# Reading the interface of a minibinder for heat shock protein 15

The target is heat shock protein 15 from Gammaproteobacteria: MESGLRLDKWLWVSRLYRTRTLATESVNGGKVRVNGQSAKPARLLRTGDEVSLIRGGEPMTVLVRGMAAQRVPAKDVPALYEETAESLATRQALRAQRALTGPAGYAGKGRPDKHARRALQRLREAQGE

The starting binder has 76 residues: YSEEEVREFLREARKRIIADLEFGFKHGSGRILRHALVLVALYDALKATKSPFSREILIKNIIKLAKQIIGLKKAQ

In silico complex, binder last:
């Protein structure tokens, strides 16, 4: 007897998608991978599986930590999955980009500081590609 | 965009940010610091990720930001 939960149901109970139908459509639409591979909605997940997805145009990668029979309240979500550090950094960078509006936040007129010097150094290192 | 177009946009954006930061260090002023910090964060995220979803989206957004940086310089 399998102890796992269907991918589409798990995505819904873990609140990664708002509805079960959206979760199923996203899996069928190629917006969800399990352990790097395309998957069908009925794919059984197990603790430790890596789930990558696109949600609202944002990428996200999580590690499966648990299962639930019903959609959990938001406070219980951490028991079901943990977002990888790489995934969080990606989402934070993308959100910071979307937040660039008007005069470019706090740094519009200021003199470059040590953070700016470090950014310059990192950009020059990337340029050496 | 093709791979070559991506590289050209990235090269141009880096040159403009480096020039603006160097001008700012020399003259005590810089106007695209926040954009530069975000570009660095996007590059760091791209280097760190194995996910094809993340890579595709990051490249698109790095190009978008590079175009914004280029436009900000020209709008001066």
């Amino acid at each position: 007897m399998e102890s796992g939960l269907r991918l589409d149901k798990w995505l819904w109970v873990s609140r990664l998608y708002r509805t079960r139908t959206l979760a199923t459509e996203s899996v069928n639409g190629g917006k969800v991978r399990v352990n790097g591979q395309s998957a069908k909605p009925a794919r059984l997940l197990r603790t430790g599986d890596e789930v990558s997805l696109i949600r609202g145009g944002e990428p996200m990668t999580v590690l499966v930590r648990g299962m639930a029979a019903q959609r959990v309240p938001a406070k219980d979500v951490p028991a079901l999955y943990e977002e990888t550090a790489e995934s969080l950094a990606t989402r934070q960078a993308l959100r910071a980009q979307r937040a660039l509006t008007g005069p470019a936040g706090y740094a519009g007129k200021g003199r470059p500081d040590k953070h700016a010097r470090r950014a310059l150094q990192r950009l020059r290192e990337a340029q050496g590609e | 965009y093709s791979e070559e177009e991506v590289r050209e946009f990235l090269r141009e954006a880096r040159k403009r940010i480096i020039a603006d930061l160097e001008f700012g260090f020399k003259h005590g002023s810089g106007r695209i610091l926040r954009h530069a910090l975000v570009l660095v964060a996007l590059y760091d995220a791209l280097k760190a990720t194995k996910s094809p979803f993340s890579r595709e989206i990051l490249i698109k957004n790095i190009i978008k930001l590079a175009k914004q940086i280029i436009g900000l310089k020209k709008a001066q």

The binder's three helices share the site. Helix 1 lies along target Leu120, Leu123 and Arg124. Helix 2 runs past target Thr90 to Leu100 and also touches target Ala116 and Ala119. Helix 3 reaches the target's strands around Arg33 and Ile54.

Every structure and outcome here is a computed prediction, untested by experiment. Each design is made from the baseline, the best design so far, and compared with it. Residues belong to the binder unless assigned to the target.

## 1. S54W/N61Y

What happens when S54W/N61Y puts two aromatic rings on helix 3? Computed binding drops sharply. Ser54 rested on target Pro59, while Asn61 met target Leu94 and Gln97. The variant has no reliable placement, perhaps because one or both rings are too bulky.

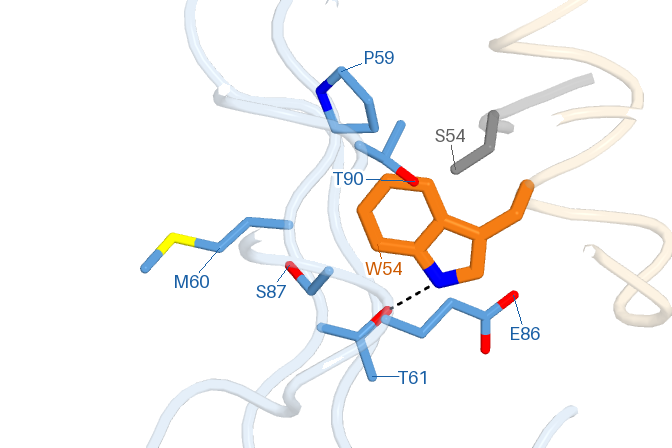
S54W near target Pro59 and Thr90, with the old side chain gray, the new one orange and target residues blue. Dashes in these pictures mark polar contacts in a single prediction; some don't hold up in repeat predictions, and the text doesn't count them.

## 2. G24L/A36S

How does G24L/A36S, enlarging small residues in helices 1 and 2, fare? The predicted effect is positive, and this becomes the baseline. Neither new side chain holds a steady target contact. Leu37 gains target Ala116 and Ala119 while Ile17, Ile18 and His35 lose some packing, so the contacts offer no clear explanation.

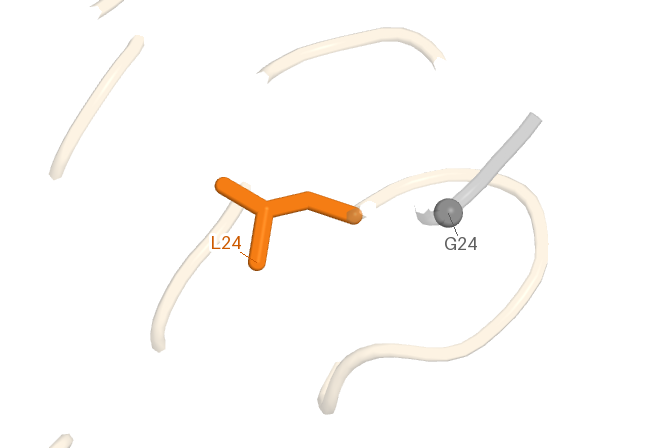
G24L, with the old binder laid onto the new pose and no target residue close enough to draw.

## 3. R31E/S54M/K64R

What about R31E/S54M/K64R, across helices 2 and 3? Computed binding goes far down. Glu31 removes a like-charge pairing with target Lys109, Met54 keeps target Pro59 and adds Thr90, and position 64 still grazes target Gln97. These seemingly harmless contacts leave the loss unexplained.

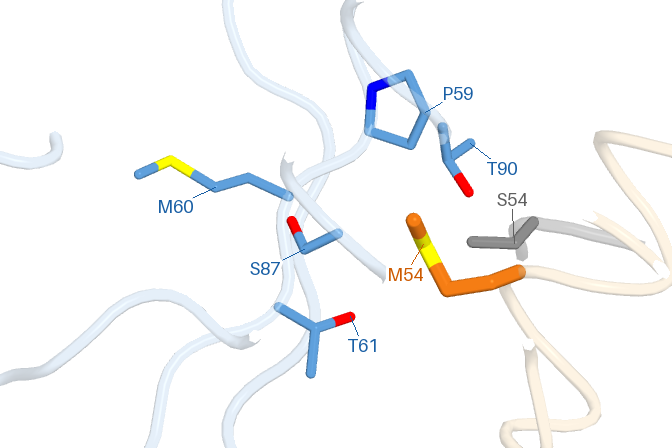
S54M beside target Pro59 and Thr90.

## 4. H35R/A45V/N61D

Where does H35R/A45V/N61D lead? Its predicted effect is strongly negative, with no dependable binding mode. His35 lay against target Leu100, Ala45 against target Thr90, and Asn61 against target Leu94. New charges beside leucines may be costly, as may valine's extra bulk.

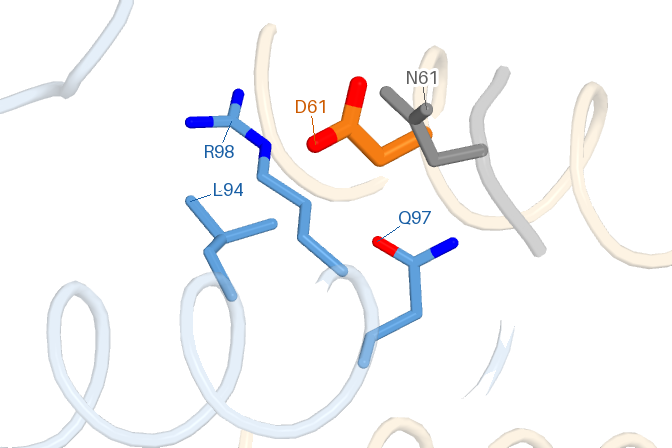
N61D near target Leu94, Gln97 and Arg98.

## 5. I18T/L21E/F25W

How does helix 1 take I18T/L21E/F25W? Computed binding goes down. Position 21 trades packing on target Leu120 for a salt bridge to target Arg124, but Glu22 loses its own bridge to that arginine. Trp25 also leaves target Leu120, and Thr18 makes no lasting contact. The design seems to surrender hydrophobic cover merely to move a charge pair.

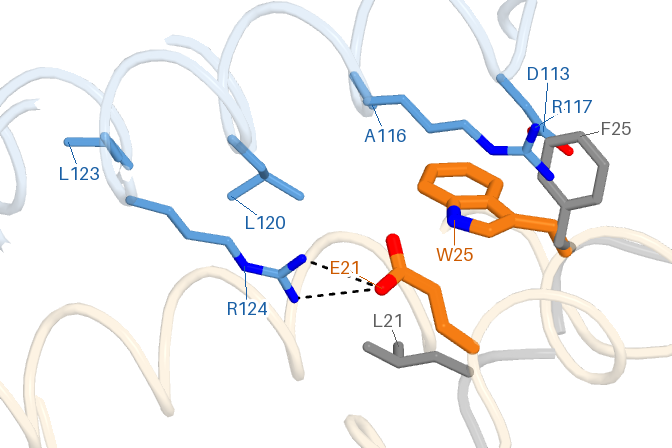
F25W and L21E around target Arg117, Leu120 and Arg124.

## 6. F53V

What does F53V do on its own in helix 3? Computed binding falls steeply. Phe53 spread across target Lys31 to Arg33 and Ser52 to Ile54, whereas valine reaches only target Ile54. Both side chains are hydrophobic, so the ring's breadth probably matters on these strands.

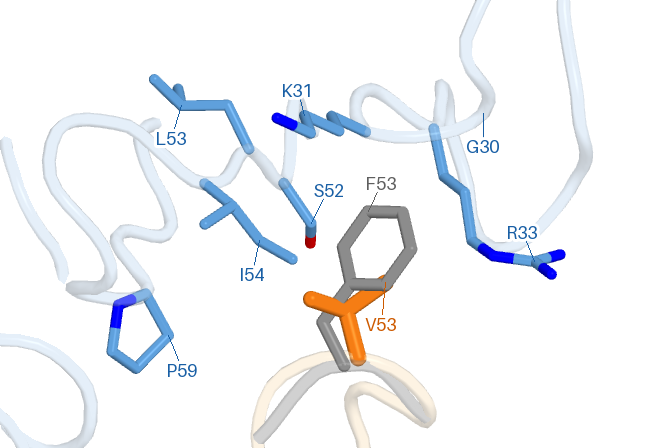
F53V facing target Lys31, Arg33 and Ile54.

## 7. L65K

And L65K, farther along helix 3? The predicted effect is large and negative. Leu65 only brushed target Gln97 and Leu100, yet the lysine variant cannot be placed with confidence. Leucine may support the binder's fold, or a charge may be unwelcome here.

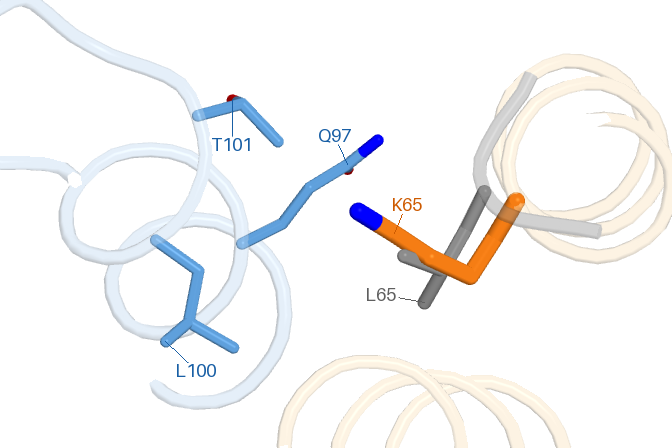
L65K near target Gln97, Leu100 and Thr101.

## 8. L21V/F53E/Q68N

What follows from L21V/F53E/Q68N? Computed binding drops a long way. Glu53 forms a salt bridge with target Arg33 but loses most of the ring's packing. Val21 scarcely reaches target Leu120, and Asn68 loses a faint touch on target Thr101. The charge pair apparently cannot repay the lost packing.

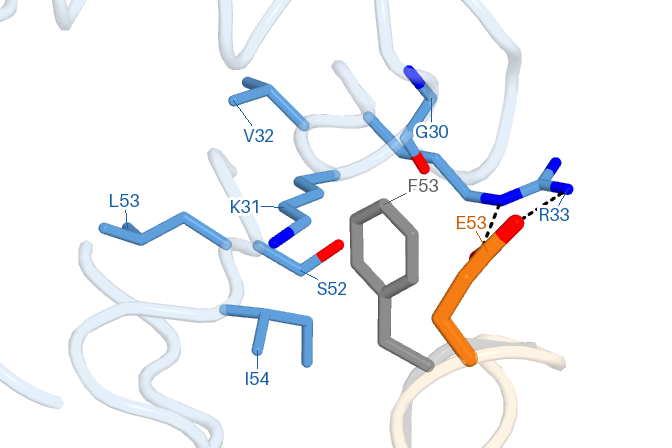
F53E beside target Arg33 and Ile54.

## 9. R34N/V38Y/L58Y

How does the binder respond to R34N/V38Y/L58Y? The predicted effect is heavily negative, and the binder shifts. Val38 sat among target Ala96, Gln97 and Leu100; Tyr38 instead meets target Leu94 and Arg98 and hydrogen bonds to target Glu58. Asn34 and Tyr58 also find new partners. The larger rings may force a poorer fit.

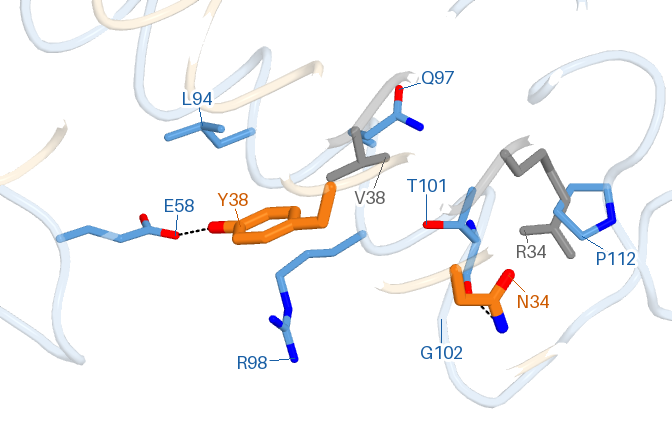
V38Y and R34N with target Glu58, Leu94, Arg98 and Thr101.

## 10. E22R/R34N/A45N

What comes of E22R/R34N/A45N? Computed binding is much lower, and no convincing complex emerges. Glu22 paired with target Arg124, which an arginine would be expected to repel. Asn45 may also crowd target Thr90, but the changes cannot be separated.

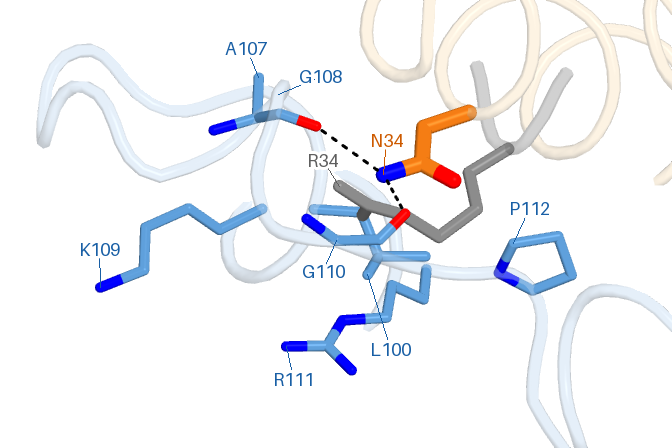
R34N by the target loop around Lys109 and Gly110.

## 11. L37F/L42V/A45G

What if L37F/L42V/A45G reshapes helix 2? The predicted effect is strongly negative, leaving the binder's position uncertain. Leu37 covered target Ala116 and Ala119, Leu42 covered target Ala93 and Leu94, and Ala45 met target Thr90. The new shapes may fit badly, and glycine tends to destabilize helices.

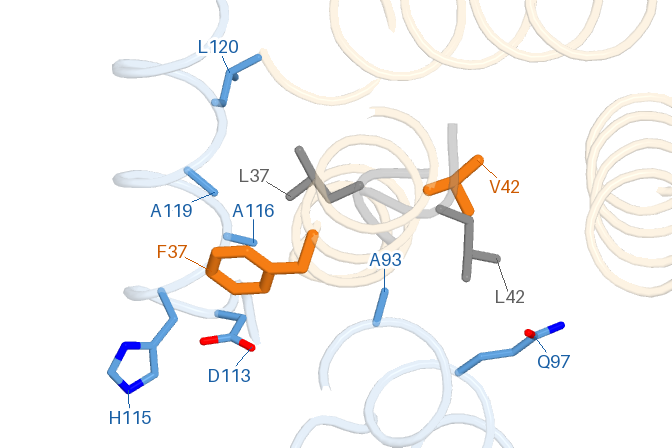
L37F and L42V laid onto the earlier design's pose, near target Ala93, Ala116 and Ala119.

## 12. I18L/F25Y/L37T

How does I18L/F25Y/L37T compare? Computed binding is about level, and the baseline stays. Leu18 skims target Gln127 as isoleucine did, Tyr25 keeps target Arg117 but loses Leu120, and Thr37 lets go of target Ala116 and Ala119. Some packing here appears dispensable.

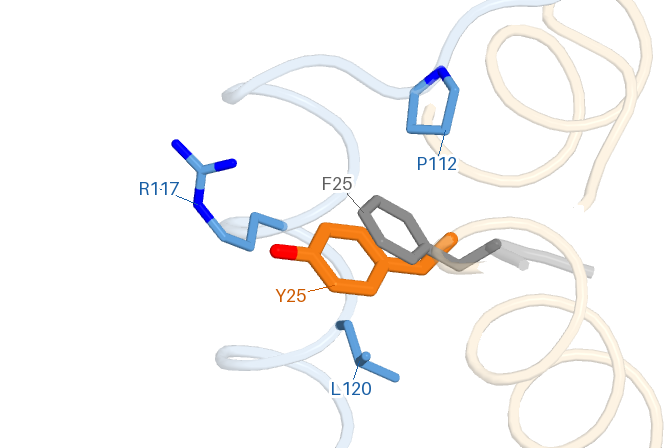
F25Y near target Pro112, Arg117 and Leu120.

## 13. I70R

What does I70R, late in helix 3, do? Computed binding goes up greatly, making this the baseline. Neither isoleucine nor arginine steadily touches the target. Elsewhere, Ile17 gains target Leu123 and Ile18 gains target Leu120 and Arg124, while Leu37 and Val40 lose some packing. The benefit is presumably indirect, perhaps through how the helices settle together.

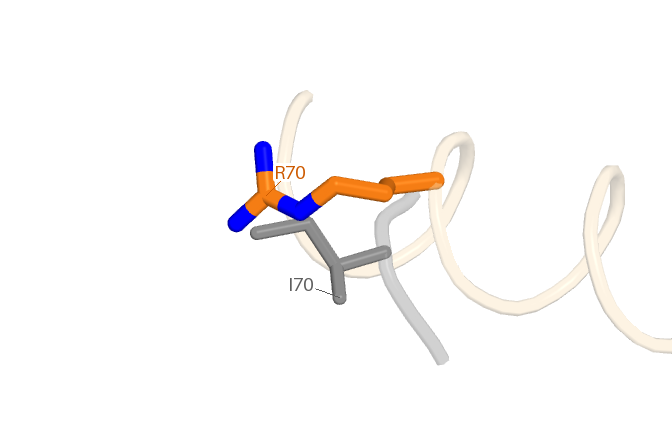
I70R, with no target residue close enough to draw.

## 14. A19E/S36A/S51D

Where does A19E/S36A/S51D land? The predicted effect is roughly neutral, so these changes are not kept. In the loop before helix 3, Asp51 turns a glancing contact with target Ser52 into a hydrogen bond. Positions 19 and 36 stay off the interface. An added hydrogen bond need not improve a design overall.

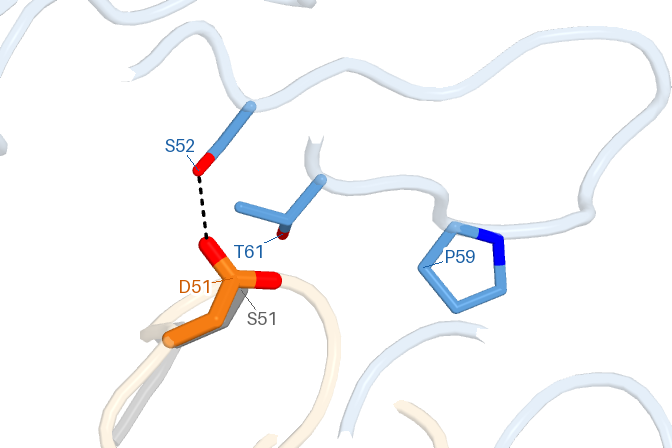
S51D beside target Ser52 and Thr61.

## 15. A41F/F53W/N61S

What should we expect of A41F/F53W/N61S? Computed binding declines sharply. Trp53 keeps the strand contacts and adds target Gly30, while Ser61 holds target Gln97 but loses Leu94. Phe41 reaches target Leu123 as Ile17 and Ile18 lose packing, so it may be displacing helix 1.

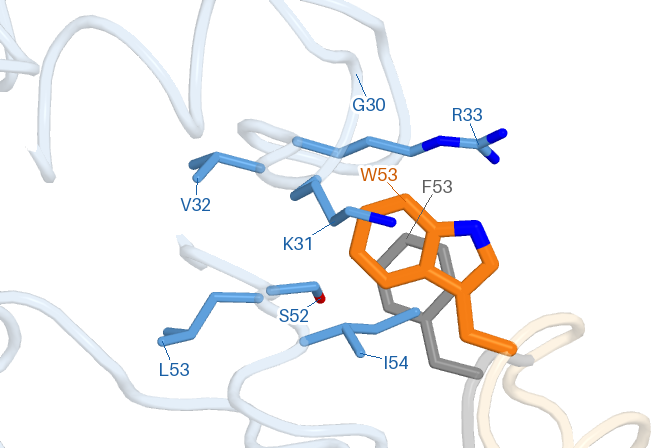
F53W against target Gly30, Arg33 and Ile54.

## 16. I57T

How does I57T, a single change in helix 3, turn out? The predicted effect is negative. Threonine touches target Pro59 and Leu94 just as isoleucine did. Other contacts rearrange: helix 2 gains some, while Ile17 and Ile18 lose packing. That redistribution may matter more than the local chemistry.

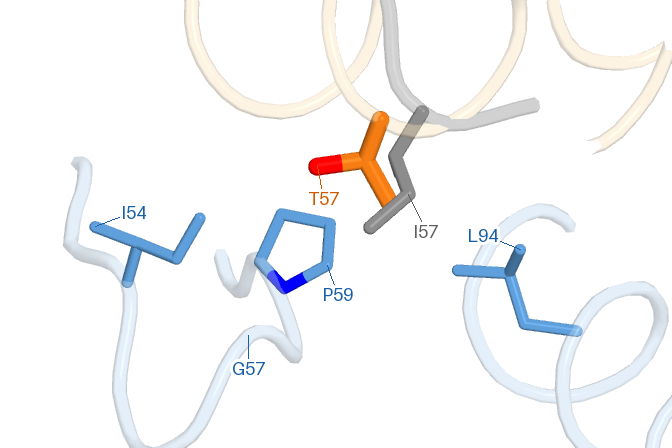
I57T near target Pro59 and Leu94.

## 17. A45Y/F53E/S54L

What about A45Y/F53E/S54L? Computed binding plunges, and no trustworthy pose remains. The design removes Phe53 from the target's strands and enlarges two small residues near target Thr90. Losing the ring is a likely contributor, given design 6.

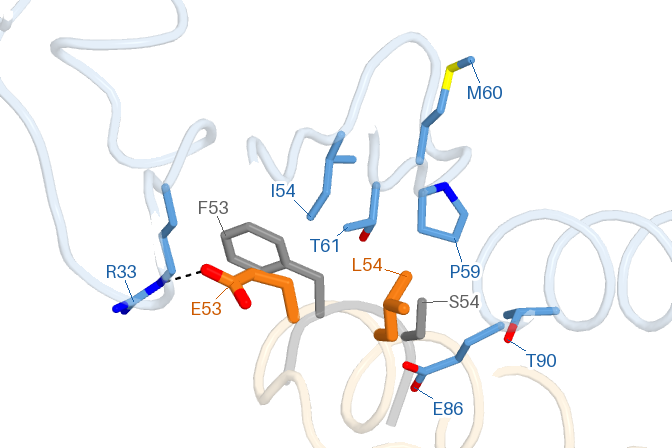
F53E and S54L near target Arg33, Ile54, Pro59 and Thr90.

## 18. L24G/S51D/I57T

What happens when L24G/S51D/I57T combines a reversal with two familiar changes? Computed binding goes up, and all three enter the baseline. Asp51 hydrogen bonds to target Ser52, Thr57 retains target Pro59 and Leu94, and Ser54 settles onto target Pro59. Gly24 gives up a light touch on target Ala116. Since I57T alone was unfavorable, context seems to matter, and no single change earns the credit.

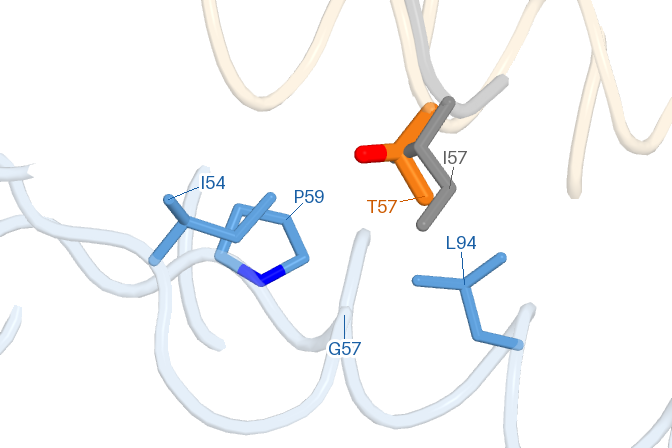
I57T with target Ile54, Pro59 and Leu94.

## 19. L21Y/H35M/F53W

How does L21Y/H35M/F53W fare? The predicted effect is negative. Tyr21 keeps target Leu120 but loses Ala119, and Ile18, Glu22 and Phe25 each shed some packing. Met35 stays on target Leu100, and Trp53 again adds target Gly30. A loosened helix 1 is a plausible cause.

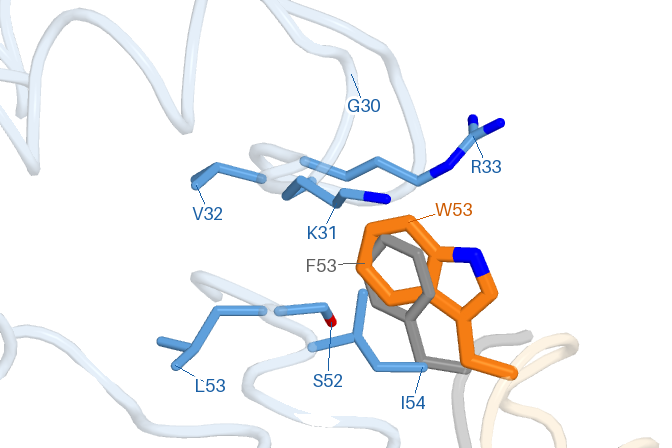
F53W over target Lys31, Arg33 and Ile54.

## What this target wants

The best design is number 18, which carries A36S/S51D/I57T/I70R and has far better predicted binding than the start: YSEEEVREFLREARKRIIADLEFGFKHGSGRILRHSLVLVALYDALKATKDPFSRETLIKNIIKLAKQIRGLKKAQ

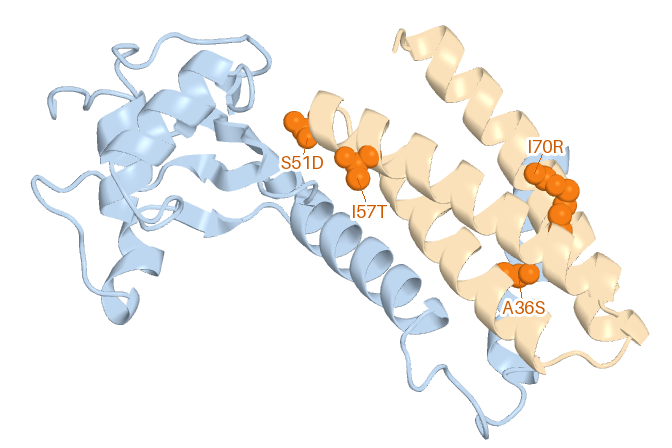
The final complex, with the target pale blue, the binder pale orange and side chains that differ from the start as orange spheres.

The predictions favor phenylalanine at position 53, spread over the target's strands. Valine alone is costly there, and every combination containing glutamate or tryptophan at this position falls behind. Single changes also support leucine over lysine at 65 and arginine over isoleucine at 70, although Arg70 lies off the interface.

The remaining preferences rest mostly on combined changes and are less certain. On helix 1, the predictions favor hydrophobic residues at 17, 18, 21 and 25 around target Leu120 and Leu123, with Glu22 pairing with target Arg124. On helix 2, they favor modest aliphatic side chains, Val38, Leu42 and Ala45, along target Thr90 to Leu100. Compact polar residues complete the fit: Asp51 at target Ser52, Ser54 and Thr57 at target Pro59, and Asn61 at target Gln97. Thr57 is supported only alongside Gly24 and Asp51.

The modelled results argue against added bulk at 38, 45 and 54, against a positive charge at 22, and against trading broad hydrophobic packing for a salt bridge.